The starting design is a nanobody that rests its CDR2 and CDR3 loops against strands of an acetyltransferase from Burkholderiales, while its framework meets a neighbouring target loop.

Target sequence: MLARHTLIDYDREMALVAVYKERAPARDGEFSEAEHMIGVSRYIANPDLTSCEFSLVVDDKFNGQGLGSRLMLSIMDVARHKGLSEIDGLALVNNASILKLIKNLGFQIQTCAEGPDFKLCRKTL

Starting nanobody: EVQLVESGGGLVQAGGSLRLSCVASGIGSSLDVMAWYRQPPGNERDWVATIAFDNIKYADSVKGRFTVSRDNAKNTLYLQMNSLEPEDTATYYCWDFLGRIWGQGTLVTVSS

Numbering is sequential along each chain, not an antibody scheme. In CDR3, binder W95, F97 and L98 cover target V40, V57, L90 and F118, and binder R100 pairs with target E53. In CDR2, binder F53 lies against target M37 and I38, and binder K57 pairs with target D117. All structures and binding effects here are computational predictions, not measurements. The baseline is the best design so far, and changes only when a trial beats it.

## Trial 1

Problem: Predict the consequence of K to Y at position 57 for target engagement.

Solution: Weaker engagement is predicted. Binder K57 forms a salt bridge with target D117, which neutral tyrosine cannot reproduce. That loss is a likely cause, though the variant cannot be placed reliably.

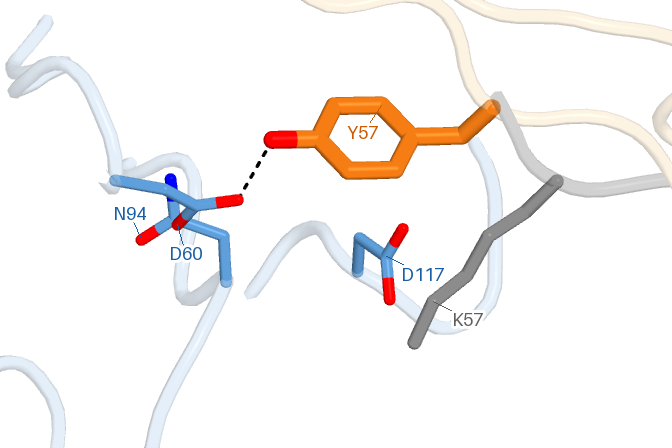
K to Y at position 57, with the old side chain gray, the new one orange, and target D60, N94 and D117 blue. These views use one predicted model apiece and draw its polar contacts as dashes; the description keeps to bonds found in a majority of the models.

## Trial 2

Problem: Does the variant with V to I at position 33 and R to I at position 100 enhance binding?

Solution: No, it reduces predicted binding. Binder V33 touches target V57, while binder R100 bonds with target E53, S55 and the F54 backbone. Isoleucine cannot supply those polar bonds, but the new pose is uncertain and either mutation could be responsible.

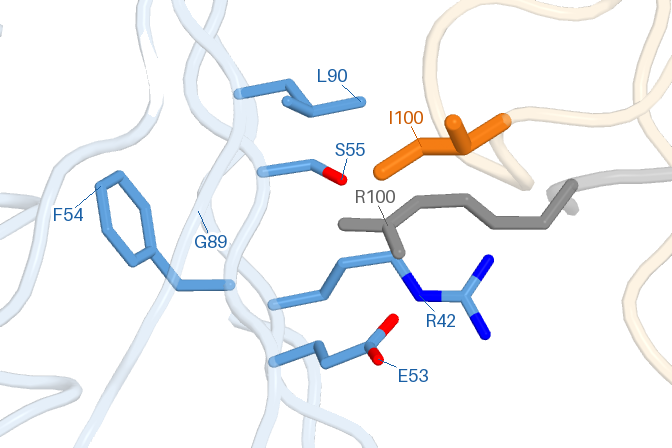
R to I at position 100, near target E53, F54 and S55.

## Trial 3

Problem: Do F to W at position 97 and L to I at position 98 strengthen the binder's hold?

Solution: No, modelled binding gets weaker. Binder F97 sits among target S55, L56, V57, L90 and F118, and binder L98 meets target V40. A larger ring or altered branching may fit poorly, though no dependable pose confirms this.

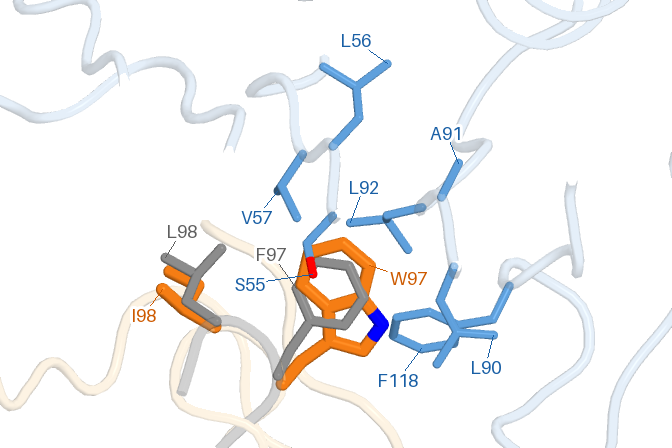
F to W at position 97 and L to I at position 98, beside target V57, L90 and F118.

## Trial 4

Problem: Would L to M at position 98 and R to S at position 100 make binding any different from the baseline?

Solution: Yes, it is expected to be weaker. Methionine might disturb the packing on target V40, and serine is too short and neutral to replace arginine opposite target E53. The new contacts are unresolved.

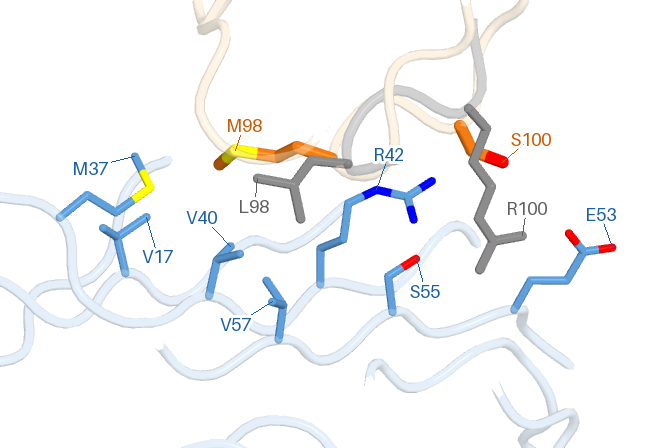
L to M at position 98 and R to S at position 100, with target V40, R42 and E53.

## Trial 5

Problem: Predict how K to Y at position 57 and L to F at position 98 affect engagement.

Solution: Computed engagement weakens, and the binder's placement is uncertain. Tyrosine again forfeits the salt bridge to target D117. Because that mutation loses on its own, this trial says little about phenylalanine beside target V40.

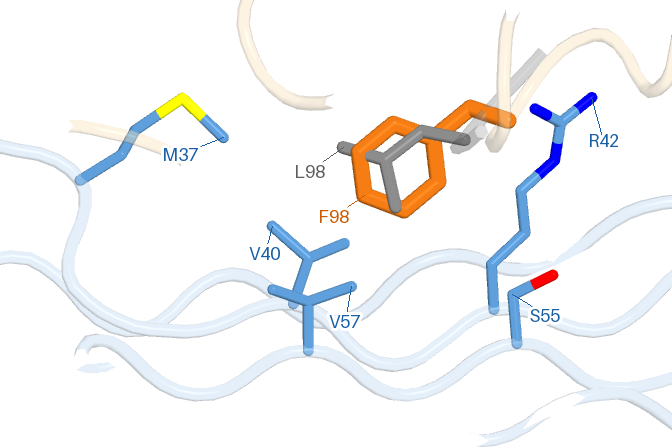
L to F at position 98, near target V40, R42, S55 and V57.

## Trial 6

Problem: Does F to D at position 97 enhance binding?

Solution: No, it lowers predicted binding. No trustworthy pose emerges, but aspartate would remove the ring from target V57, L90 and F118 and put a charge among these nonpolar residues, probably at a high cost.

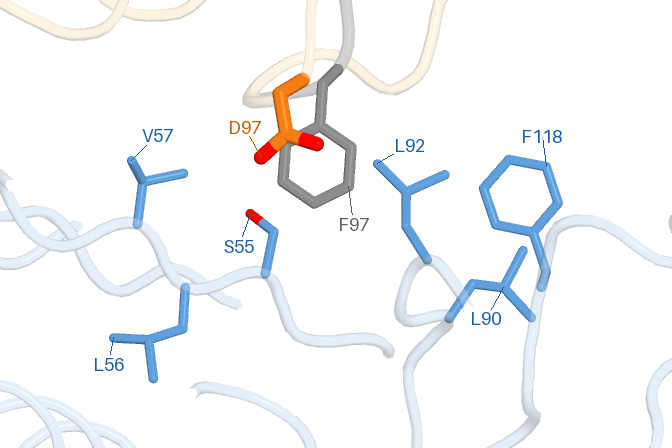
F to D at position 97, among target V57, L90 and F118.

## Trial 7

Problem: Does F to L at position 97 strengthen the hold on the target?

Solution: No, the hold is predicted to weaken. Leucine's contacts cannot be assigned, but the result suggests that nonpolar character alone is insufficient: the site between target L56, L90 and F118 may need a ring's reach and shape.

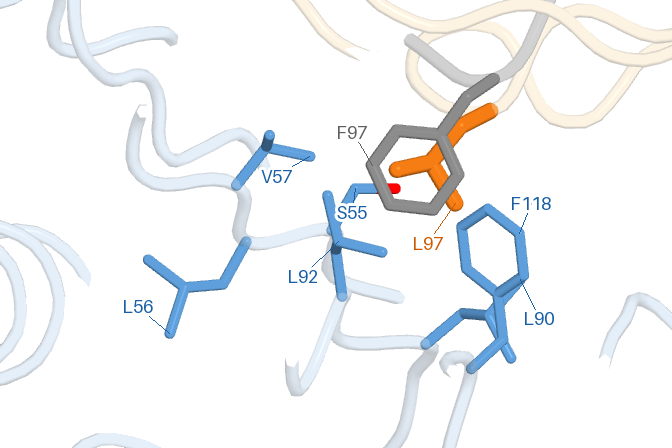
F to L at position 97, beside target L56, L90 and F118.

## Trial 8

Problem: Would G to Q at position 99 and R to Y at position 100 leave the nanobody binding any differently?

Solution: Yes, more weakly, by prediction. Binder G99 only grazes target R42, but glutamine could restrict the loop's shape, while tyrosine gives up the charge pair with target E53. Without a settled pose, both explanations remain open.

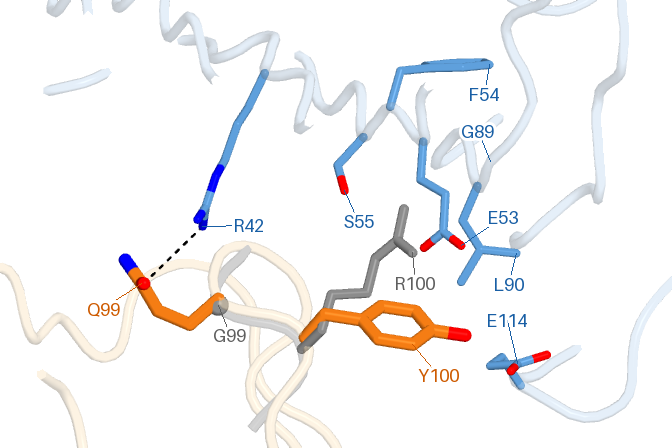
G to Q at position 99 and R to Y at position 100, near target R42, E53 and S55.

## Trial 9

Problem: Predict the consequence of F to Y at position 97 and L to F at position 98.

Solution: Far stronger engagement is predicted, and both mutations enter the baseline. Binder Y97 keeps most of the old ring's packing and adds hydrogen bonds to the backbone of target L56 and L90. Binder F98 retains the contact with target V40 and its backbone hydrogen bond to target R42, and now also reaches target S55 and V57.

A well-partnered hydroxyl and broader packing plausibly both help, but their shares cannot be separated. The gain comes even though binder D54 now lies close to the like-charged target D59.

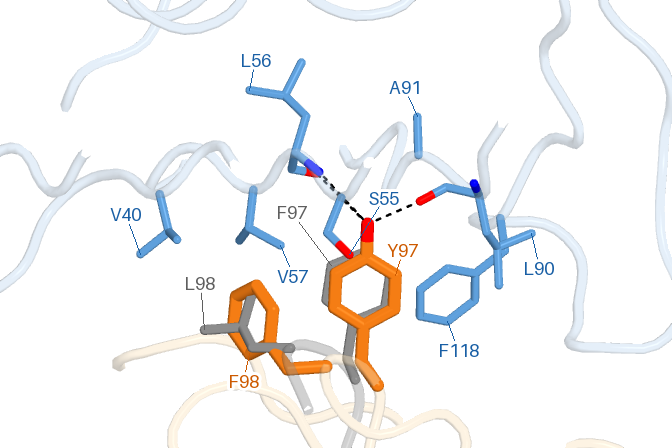
F to Y at position 97 and L to F at position 98, with target V40, L56, V57 and L90.

## Trial 10

Problem: Does R to F at position 100 enhance binding?

Solution: No, it greatly reduces predicted binding and leaves the pose in doubt. Binder R100 now leans on target L90 as well as bonding with target E53, F54 and S55. Phenylalanine could offer only packing, so this single mutation suggests that arginine's polar bonds matter.

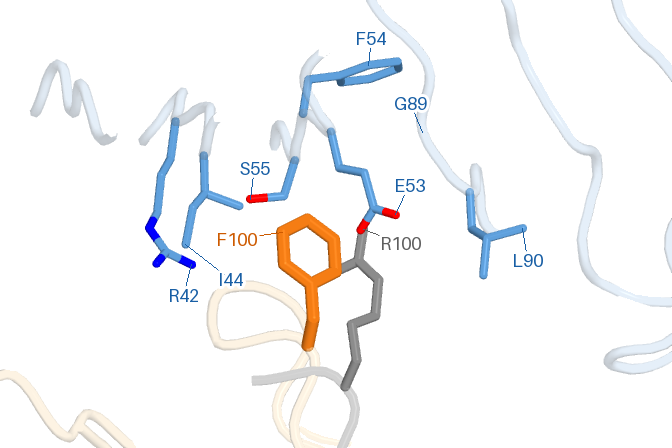
R to F at position 100, near target E53, F54, S55 and L90.

## Trial 11

Problem: Do K to N at position 57 and W to Y at position 95 strengthen the binder's grip?

Solution: No, computed binding gets much weaker. Asparagine lacks the charge to pair with target D117, and tyrosine offers less surface than tryptophan to target L90, E114 and F118. Either loss may count, and the new arrangement is unclear.

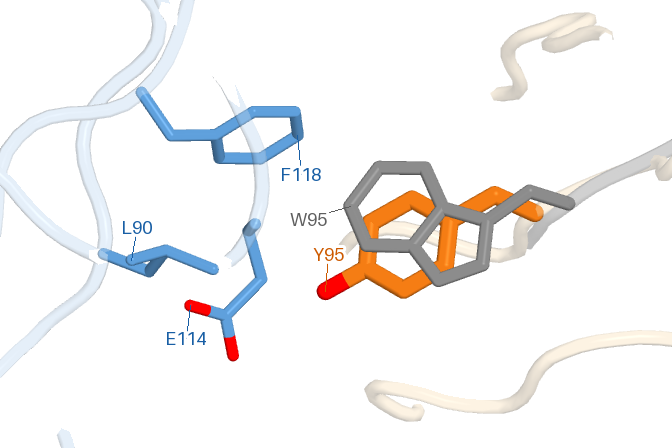
W to Y at position 95, beside target L90, E114 and F118.

## Trial 12

Problem: Would N to K at position 55 and R to G at position 100 change binding relative to the baseline?

Solution: Yes, far weaker binding is expected, with no reliable placement. Binder N55 merely brushes target D60, whereas glycine deletes the whole side chain facing target E53, F54 and S55. That deletion seems the likelier cause, although it is not isolated.

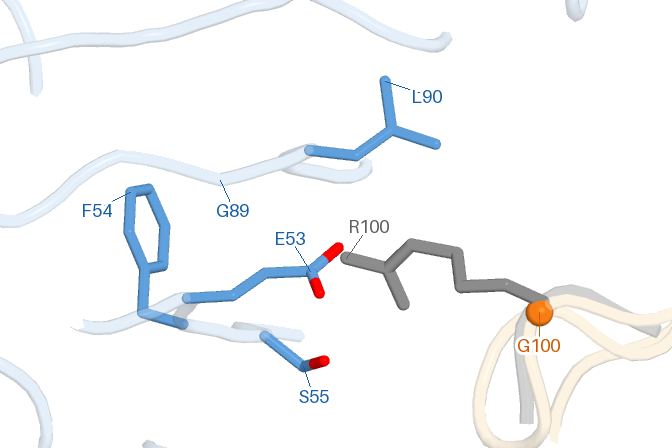
R to G at position 100, laid onto the earlier design's pose, with target E53, F54 and S55.

## Trial 13

Problem: Predict what Y to M at position 97 and R to L at position 100 do to engagement.

Solution: Modelled engagement falls sharply. The new contacts are unknown, but neither side chain can reproduce its predecessor's hydrogen bonds, to target L56 and L90 for tyrosine and target F54 and S55 for arginine. Leucine also cannot pair with target E53.

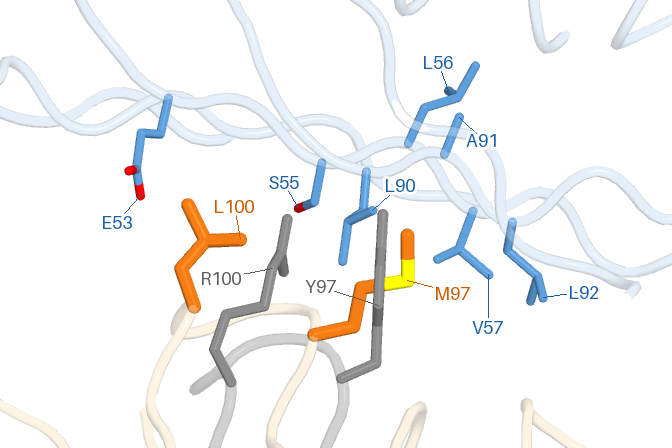
Y to M at position 97 and R to L at position 100, near target E53, S55, L56 and L90.

## Trial 14

Problem: Does the variant with F to I at position 53 and R to F at position 100 enhance binding?

Solution: No, predicted binding drops steeply and the pose is unsettled. Binder F53 spans target M37 to G39 and V57 to D59. Since the mutation at position 100 causes a large loss alone, isoleucine's effect cannot be read.

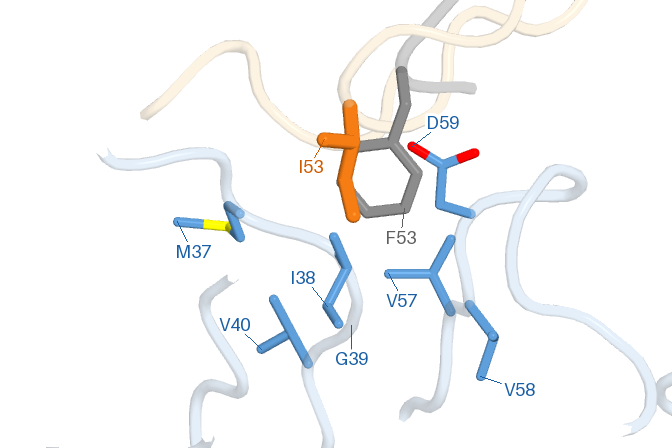
F to I at position 53, beside target M37, I38, V57 and D59.

## Trial 15

Problem: Does Y to W at position 97 strengthen the hold on the target?

Solution: No, the computed hold becomes far weaker. Tryptophan lacks the hydroxyl suited to the backbone of target L56 and L90, and may be too bulky here. Both are inferences, as the variant's position is poorly defined.

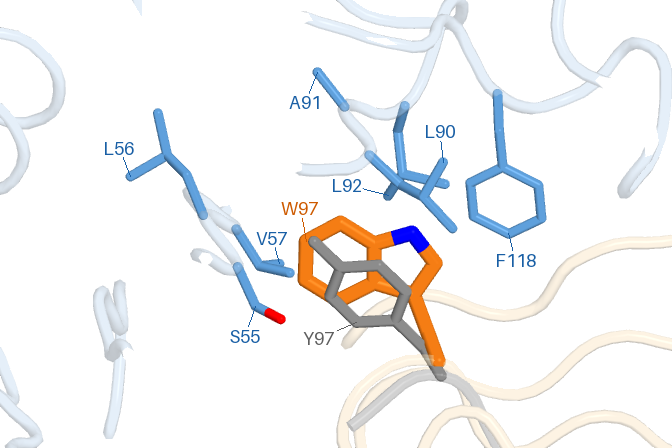
Y to W at position 97, among target L56, L90 and F118.

## Trial 16

Problem: Would A to Y at position 52 leave the nanobody binding any differently?

Solution: Yes, it is predicted to bind more strongly, and the mutation joins the baseline. Alanine scarcely reaches target V57 and L92. Tyrosine rests against both, extends to target N94 and D60, and hydrogen bonds to the latter. It apparently fills unused space, matching its ring to nonpolar neighbours and its polar tip to an acidic one.

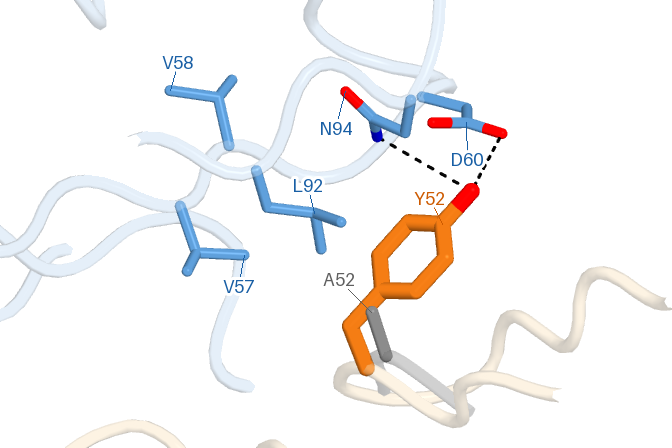
A to Y at position 52, with target V57, D60, L92 and N94.

## Trial 17

Problem: Predict the consequence of F to L at position 53 and D to R at position 54.

Solution: Stronger engagement is predicted, and both mutations are kept. Binder L53 retains target M37, I38, V57 and D59 but gives up G39, V40 and V58. Binder D54 only skims target H36 and D59 in the baseline, whereas R54 lies against H36. Elsewhere, binder F98 gains packing on target R42.

Removing a negative charge near target D59 may help. The contacts do not show why leucine would, and neither mutation is tested alone.

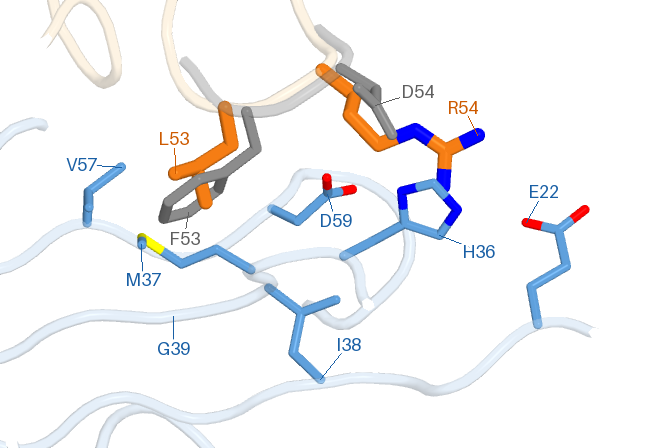
F to L at position 53 and D to R at position 54, near target H36, M37, I38 and D59.

## The resulting design

Best sequence overall: EVQLVESGGGLVQAGGSLRLSCVASGIGSSLDVMAWYRQPPGNERDWVATIYLRNIKYADSVKGRFTVSRDNAKNTLYLQMNSLEPEDTATYYCWDYFGRIWGQGTLVTVSS

This nanobody carries Y52, L53, R54, Y97 and F98. It is predicted to bind far better than the starting design, and its interface is modelled with confidence.

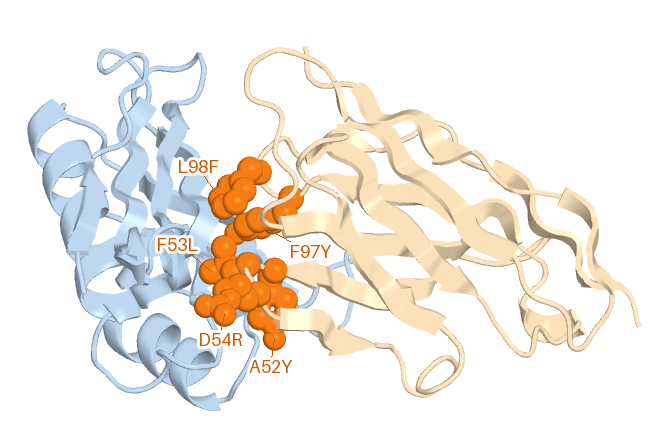
The whole final complex, with the target pale blue, the binder pale orange and the side chains that differ from the start as orange spheres.

## What this target wants

The predictions favor a CDR3 that combines aromatic packing with hydrogen bonds to the target's strands. Binder position 97 does best as tyrosine, bonded to the backbone of target L56 and L90, together with phenylalanine at 98 over target V40, R42 and S55. Binder W95 completes this cluster, though it is never changed alone. Two positive charges are worth keeping: binder R100 opposite target E53, and binder K57 opposite target D117.

In CDR2, the predictions also favor tyrosine at 52, reaching target D60 and L92, and the pairing of leucine at 53 with arginine at 54 beside target H36 to I38.

They argue against aspartate, leucine or tryptophan at binder position 97, and against trading either of those salt bridges for a neutral side chain. Added bulk appears to pay where it reaches unused target surface while leaving these polar bonds intact.